A minibinder against a GNAT family acetyltransferase

The starting design was a 94-residue minibinder that laid its β-sheet against a helix of its target, an acetyltransferase (GNAT) family protein from Alphaproteobacteria. All structures and binding outcomes here were computed, so they describe the predicted quality of an interface and rest on no experiment.

Target sequence: MTVEIKQATAPEDLRDAYGLVHALAEHEGSLEYLKITEEAFVKKAMGDSPEIFAFTAKLDGDIVGVATGFRRLHIWNGTHLVELDDLYVVEAARGFGIGTKLLYAVGALGKAENVPVRWMVNEDNEGAIRLYEHIGAKVWIKGVCWWTPENIPG

Starting binder sequence: FNVTYSELEVLSETETEIRKKGTATKDGTEYKLLVMIFYFPEDDGSQDIVIVVQVTDPKGKKKQFISLIEDDDDDDILDEILATLFELAEIIIQ

Folding the sequences together gives this model.
């Protein structure tokens, strides 16, 4: 059994990553919120200053996990930070530590650039919170506000 | 692949992190390398190793490549690092 985790930079690997993001959205009934196309995803992840990054996990050559994210400006720090957006491992491949390995790959990105890594977790996901605290992350509880144009006054 | 590498100079080293610099040459063109190795210990005494290679071309354009290697006491870590660097050389080609 061979686990391969690396940053996806070639179009083929980026399409595999998008395919798993799409599969996640489909299985969660969230396809209506997945607005980015495969073509746009690949384009945003390629080039000298890509807008997004993706890591893939493959088990015996089959894609089984993905981590996506981007770099965002943190105004108070005066630098960017690394934002982890999706972290997903297919159910059949869970229990092999693949999610933690993907998280470490993203963590190494933060170490290499000397910036924090930030992500969200649902407050009721006690198992994930315990894992994140175990590996040294600090967890805060905050609300997320979402203000759509049709609901903004005027 | 017609890529040669300089000897790598250690910039810093801790128990969990090594940073090295050097050069790679491809078809007469010299690229700057920053090689970073991060060790993530596991509860069972094993560790995961994440290798980050930043490549800078003569015009200052940068690319960064990241892969994770499972550390196995049966294998030479240097050989695994070199294999990772050779794999990444294809990416340098465009």
């Amino acid at each position: 059994m061979t686990v391969e985790i690396k940053q996806a930079t070639a179009p083929e690997d980026l399409r595999d990553a998008y395919g798993l993001v799409h599969a996640l959205a489909e299985h969660e009934g969230s396809l209506e919120y997945l607005k980015i196309t495969e073509e746009a995803f690949v384009k945003k992840a390629m080039g000298d200053s890509p807008e997004i990054f993706a890591f893939t996990a493959k088990l015996d050559g089959d894609i089984v996990g993905v981590a996506t994210g981007f770099r965002r400006l943190h105004i108070w720090n005066g630098t960017h930070l690394v934002e982890l957006d999706d972290l997903y491992v297919v159910e059949a491949a869970r229990g092999f530590g693949i999610g933690t390995k993907l998280l470490y790959a993203v963590g190494a990105l933060g170490k290499a650039e000397n910036v924090p890594v930030r992500w969200m977790v649902n407050e009721d996901n006690e198992g994930a919170i315990r894992l994140y605290e175990h590996i040294g992350a600090k967890v805060w509880i905050k609300g997320v506000c979402w203000w759509t144009p049709e609901n903004i006054p005027g | 692949f017609n890529v040669t590498y300089s000897e790598l100079e250690v910039l810093s080293e801790t128990e969990t992190e090594i940073r090295k610099k050097g050069t790679a040459t491809k078809d007469g063109t010299e690229y700057k390398l920053l090689v970073m190795i991060f060790y993530f210990p596991e509860d069972d005494g094993s560790q995961d190793i994440v290798i980050v290679v930043q490549v800078t071309d003569p015009k200052g354009k940068k690319k960064q490549f990241i892969s994770l290697i499972e550390d196995d006491d049966d294998d030479d870590i240097l050989d695994e690092i070199l294999a990772t660097l050779f794999e990444l050389a294809e990416i340098i080609i465009q």

The binder's fifth strand paired with a target strand, with backbone hydrogen bonds from binder Ile66 to target Gln7 and from binder Leu68 to target Ile5. Binder Met36, Phe38, Phe40, Val50 and Val52 covered the face of the target helix bearing Tyr104, Ala105, Ala108 and Ala112. Around this nonpolar patch, acidic binder side chains formed salt bridges with target Lys6, Lys101 and Lys111. Each step below changed the binder and was compared with the current lead, the best design up to that point.

Step 1 changed Glu42 to Asp and Glu70 to Ala, and predicted affinity was lower. Glu70 had rested against target Lys101 and formed a salt bridge with it, whereas the small, uncharged alanine hardly reached it. Position 42 lost a faint contact with target Tyr104, and binder Gln64 lost its hydrogen bond to target Glu113. The missing salt bridge seemed the likeliest cost, although this pair alone could not establish that. The starting design remained the lead.

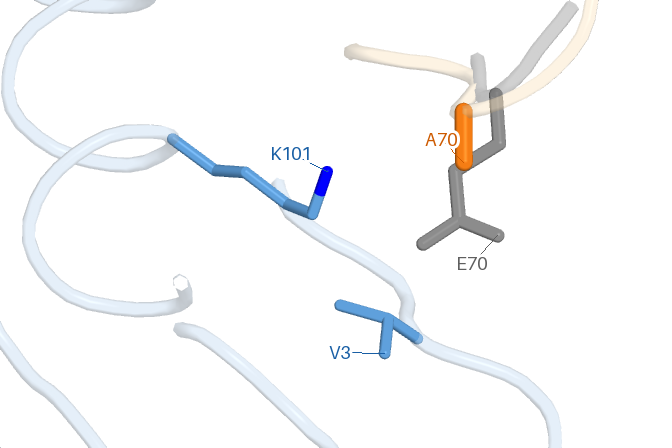
Glu70 to Ala beside target Val3 and Lys101, with the old side chain in gray, the new one in orange and target residues in blue. Each close-up shows one of several predicted models, with close polar atoms joined by dashes; the text follows the consensus of the predictions, so the two can differ.

Step 2 combined Glu17 to Asp with Phe40 to Asp. The variant was predicted to bind far worse and was dropped. Glu17 had formed a salt bridge with target Lys111, and Phe40 had covered target Tyr104 and Ala108. The new binder could not be placed reliably, so its contacts were unknown. Burying a carboxylate where an aromatic ring once lay is generally costly, but shortening the acid at position 17 may also have contributed.

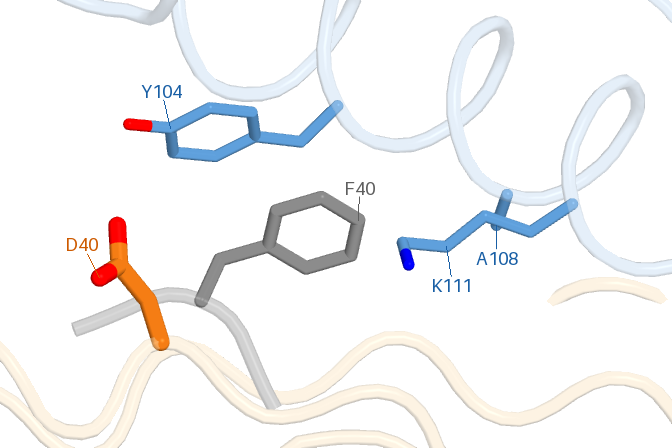
Phe40 to Asp, with the variant laid onto the earlier design's pose, near target Tyr104, Ala108 and Lys111.

In step 3, Lys61 to His and Ile91 to Gln left predicted affinity about the same. Lys61 had made a salt bridge with Asp48 in a target loop, which the shorter, mostly neutral histidine only grazed. Gln91 gained a hydrogen bond to target Thr9, where isoleucine had made little contact. The loss and gain may have cancelled, or both may have been minor. Neither replacement was kept.

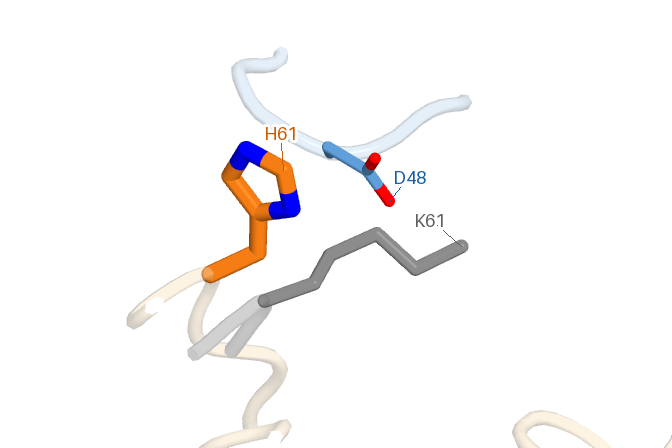
Lys61 to His beside target Asp48.

Step 4, Glu87 to Asp, was about neutral in its predicted effect. From the binder's helix, both acids formed a salt bridge with target Lys6, which suggested that the extra length of glutamate was unnecessary there. A few packing contacts shifted elsewhere, and the current lead stayed as it was.

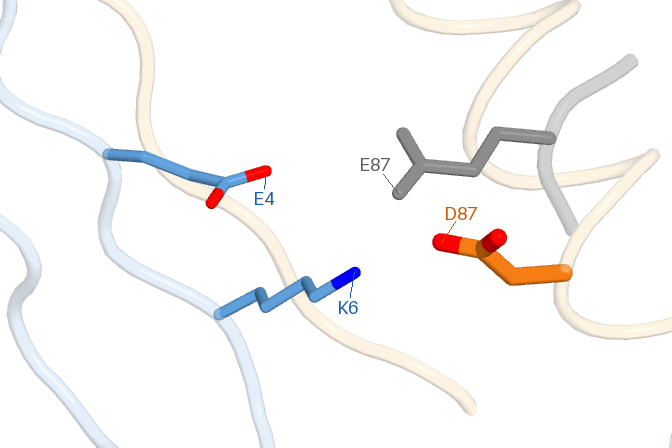
Glu87 to Asp with target Glu4 and Lys6.

Step 5 changed Ile66 to Leu, and the variant was roughly level with the current lead by the score. Leucine preserved the backbone hydrogen bond to target Gln7 and the packing against target Phe55 and Leu109, and it also reached target Ala105. This nonpolar site apparently accepted either of two aliphatic side chains of equal size. Isoleucine was retained.

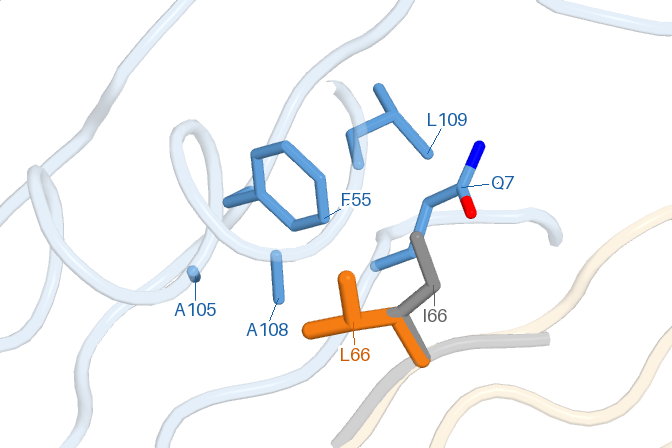
Ile66 to Leu among target Gln7, Phe55, Ala105, Ala108 and Leu109.

Step 6 introduced Val52 to Leu and Ile66 to Tyr. Predicted affinity was far lower, and the pair was discarded. Val52, on the fourth strand, had sat against target Ala112, while Ile66 had filled the space by target Phe55 and Leu109. No dependable model of the new complex emerged. Both replacements added bulk where the surfaces already met, so crowding was a reasonable inference, though it could not be assigned to either one.

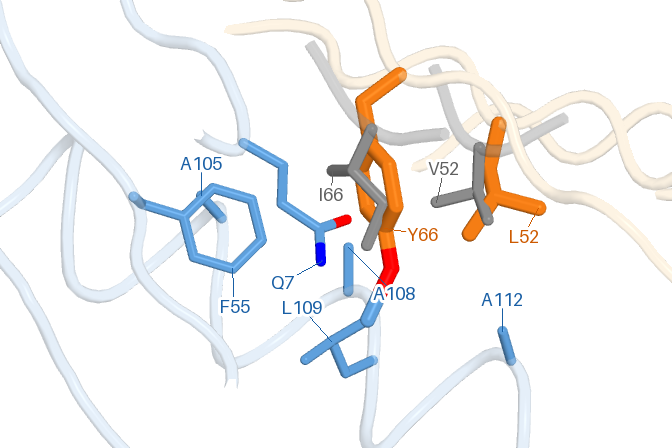
Ile66 to Tyr and Val52 to Leu with target Gln7, Phe55, Ala105, Ala108, Leu109 and Ala112.

Step 7 made two replacements on the third strand, Met36 to Ile and Pro41 to Lys, which together were expected to hurt binding. Met36 had lain against target Ala112, and Pro41 had just brushed target Tyr104. The variant's position on the target was uncertain. A β-branched isoleucine may have fitted less readily than flexible methionine, or removing proline may have altered the strand's shape. The current lead was unchanged.

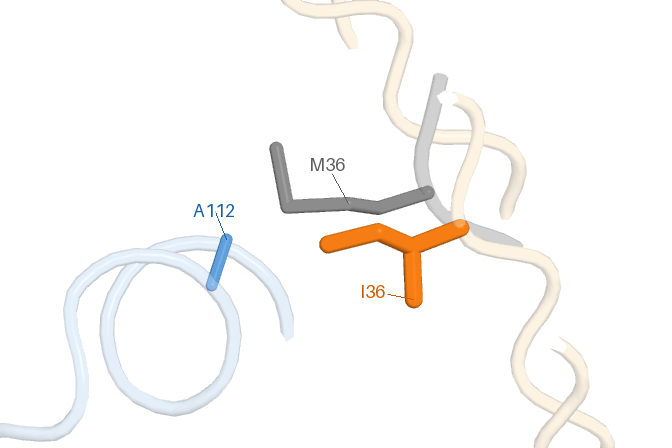
Met36 to Ile next to target Ala112.

Step 8 tested Glu42 to Asp alone, and the variant was predicted to bind about as well as the current lead. The shorter acid gave up a marginal contact with target Tyr104, which binder Asp48 now touched. The replacement was not kept, but it clarified step 1: since Asp42 had little effect by itself, the earlier decline probably came from Glu70 to Ala and the lost pairing with target Lys101.

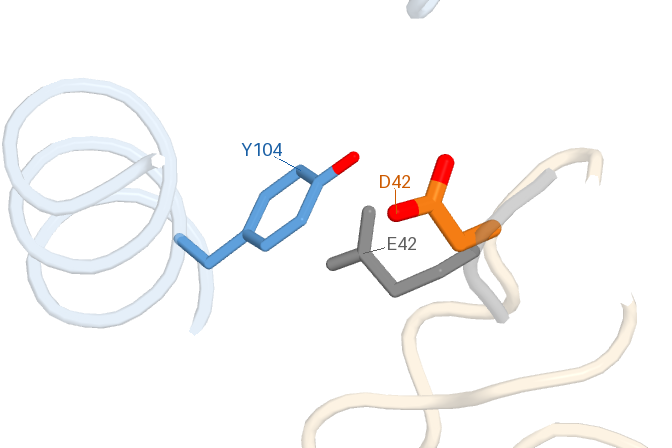
Glu42 to Asp near target Tyr104.

In step 9, Phe38 to Val came with Phe40 to Leu, and the predicted effect was strongly negative. Phe38 had spanned target Ala108, Lys111 and Ala112, with Phe40 continuing the cover toward target Tyr104. Without the rings, the binder had no convincing placement. Alanines project very little from a helix, so broad side chains may have been needed to reach and cover them, and smaller hydrophobic ones apparently could not replace both. The phenylalanines stayed.

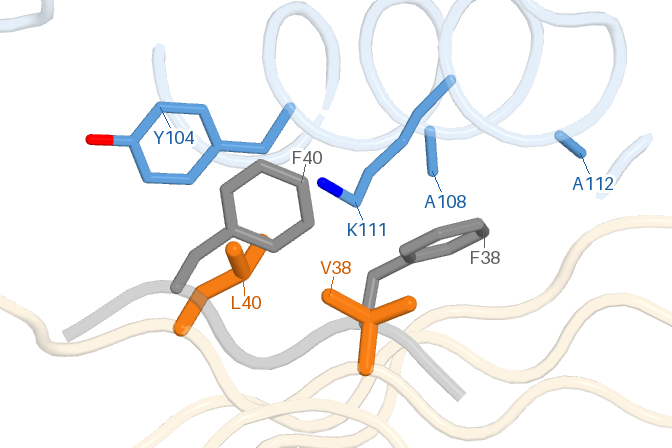
Phe40 to Leu and Phe38 to Val facing target Tyr104, Ala108, Lys111 and Ala112.

Step 10 paired Ser67 to Val with Ile91 to Glu, and predicted affinity was higher. Valine leaned on target Lys6 as serine had, and glutamate, like isoleucine, only skimmed target Thr9. Binder Asp48 gained contact with target Tyr104, but that had also happened in steps without improvement, so the contacts did not explain the result. Valine's preference for β-strands may have steadied the pairing strand, or the added acid may have suited the nearby target lysine. Both replacements entered the current lead.

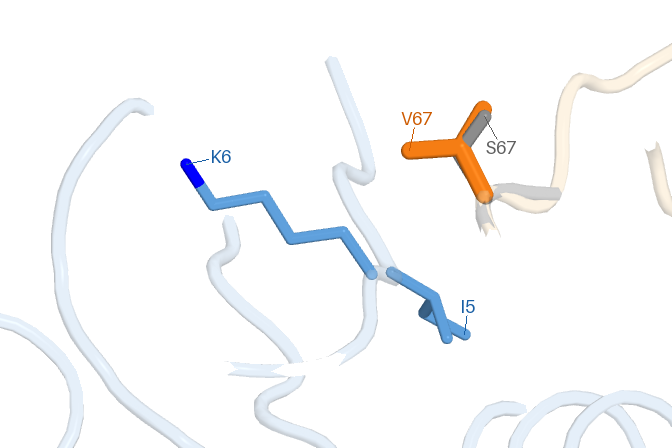
Ser67 to Val beside target Ile5 and Lys6.

Step 11, Phe65 to Pro, gave a design that was inferior by the score. In the current lead Phe65 rested on target Thr9, whereas proline made only a glancing contact with target Gln7. Proline restricts the backbone and lacks an amide hydrogen, so it may have distorted the fifth strand just beside the hydrogen bond made by binder Ile66. It was not carried forward.

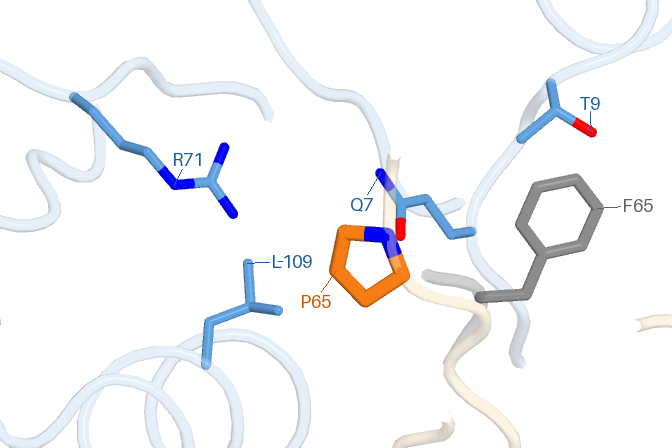
Phe65 to Pro with target Gln7, Thr9, Arg71 and Leu109.

Step 12 changed Phe38 to Trp and Glu70 to Val. This variant was predicted to bind far worse and was set aside. The old residues had covered the target helix around Ala108 and paired with target Lys101, respectively, and the new complex was too uncertain to interpret. Tryptophan may have been too large for the site, and valine could not supply a salt bridge. Because losing Glu70 was already suspect, the decline could not be pinned on tryptophan.

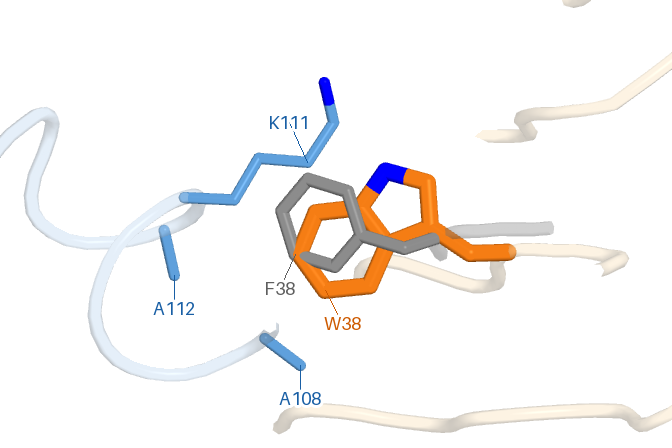
Phe38 to Trp facing target Ala108, Lys111 and Ala112.

Step 13 changed Phe65 to Ser, and the predicted effect was positive. Serine gave up the ring's contact with target Thr9 and made no lasting one of its own. Neighboring binder Ile66 gained packing against target Gln7, while binder Gln64 lost its hydrogen bond to target Glu113. Proline and serine both removed the ring, yet had opposite outcomes. One reading was that less bulk let the strands settle together, provided the backbone remained suited to a strand. Ser65 joined the current lead.

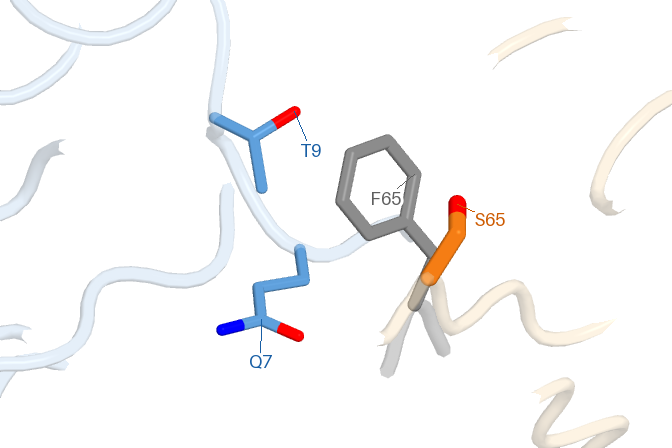
Phe65 to Ser near target Gln7 and Thr9.

In step 14, Asp43 to Lys and Val67 to Ile made little difference to predicted affinity. Asp43, in a binder loop, had hydrogen-bonded to target His134, while lysine found no regular partner. Isoleucine lay against target Lys6 just as valine had. Unless opposing effects cancelled, the loop bond was dispensable and either β-branched residue served at position 67. Neither replacement was adopted.

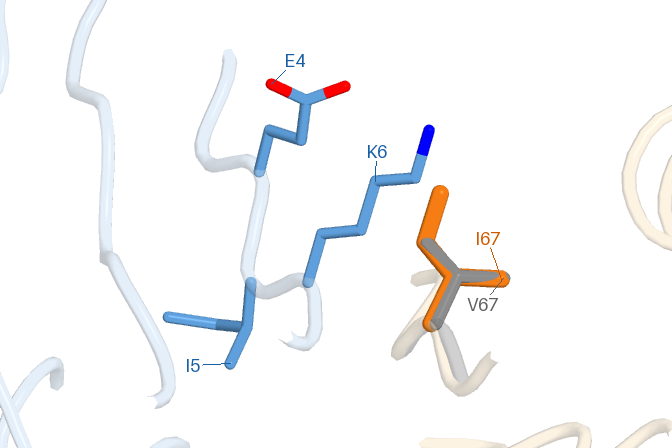
Val67 to Ile alongside target Glu4, Ile5 and Lys6.

Step 15 combined Val50 to Ala with Asp73 to Gly, and the variant was predicted to bind better. Val50 had touched target Ala105 and Ala108, whereas alanine scarcely reached the latter. Loop position 73 made no persistent target contact before or after, and binder Ile66 lost its packing against target Gln7. These reduced contacts did not account for the gain. A smaller residue at 50 may have eased the sheet's fit, or glycine may have relaxed an acidic loop. Both replacements were kept.

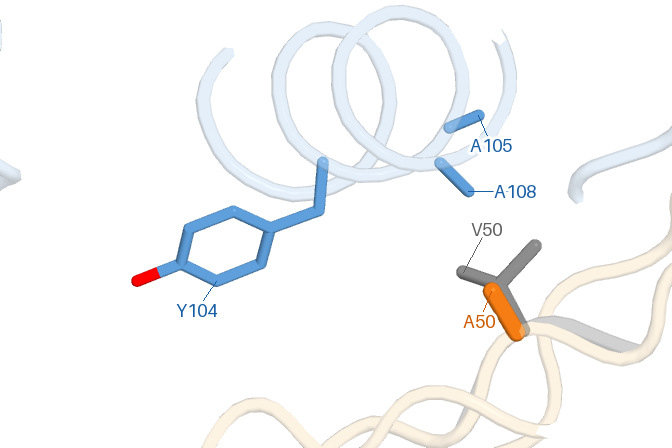
Val50 to Ala opposite target Tyr104, Ala105 and Ala108.

The design from step 15 was the best overall. It carried Val50 to Ala, Phe65 to Ser, Ser67 to Val, Asp73 to Gly and Ile91 to Glu, and it was predicted to bind far better than the start, with a confidently modelled interface. In that model, binder Glu91 had taken over from Glu87 as the salt-bridge partner of target Lys6. Binder Glu42 and Gln64 hydrogen-bonded to target Tyr104 and Glu113, respectively.

Final binder sequence: FNVTYSELEVLSETETEIRKKGTATKDGTEYKLLVMIFYFPEDDGSQDIAIVVQVTDPKGKKKQSIVLIEDDGDDDILDEILATLFELAEEIIQ

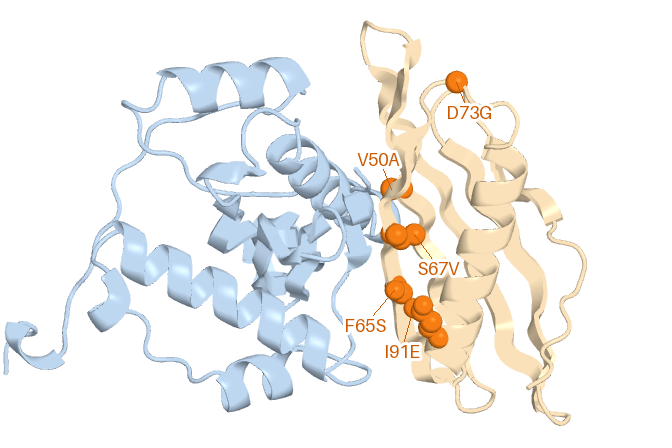
The whole final complex, with the target in pale blue, the binder in pale orange and the side chains that differ from the start as orange spheres.

For this target, the predictions favored a binder that paired with the target strand at Ile5 and Gln7 while covering the alanine-rich helix. On the binder's pairing strand, that meant Leu68, a medium aliphatic residue such as isoleucine or leucine at 66, and serine over phenylalanine at 65. Across the binder's sheet, it meant aromatic Phe38 and Phe40, supported by nonpolar Met36 and Val52. At the rim, the best design matched lysines with acids: binder Glu17 for target Lys111, binder Asp48 and Glu70 for target Lys101, and binder Glu91 for target Lys6. Binder Val67 with Glu91, and Ala50 with Gly73, were favored as pairs, with their separate contributions unresolved.

The predictions disfavored proline at binder position 65 and, by inference, loss of the acid at 70. They also went against the paired replacements that removed one or both central phenylalanine rings, enlarged positions 52 and 66, or changed Met36 and Pro41. Overall, they favored preserving the shape of the main hydrophobic contacts and the acidic partners of the target's lysines while adjusting the residues beside them.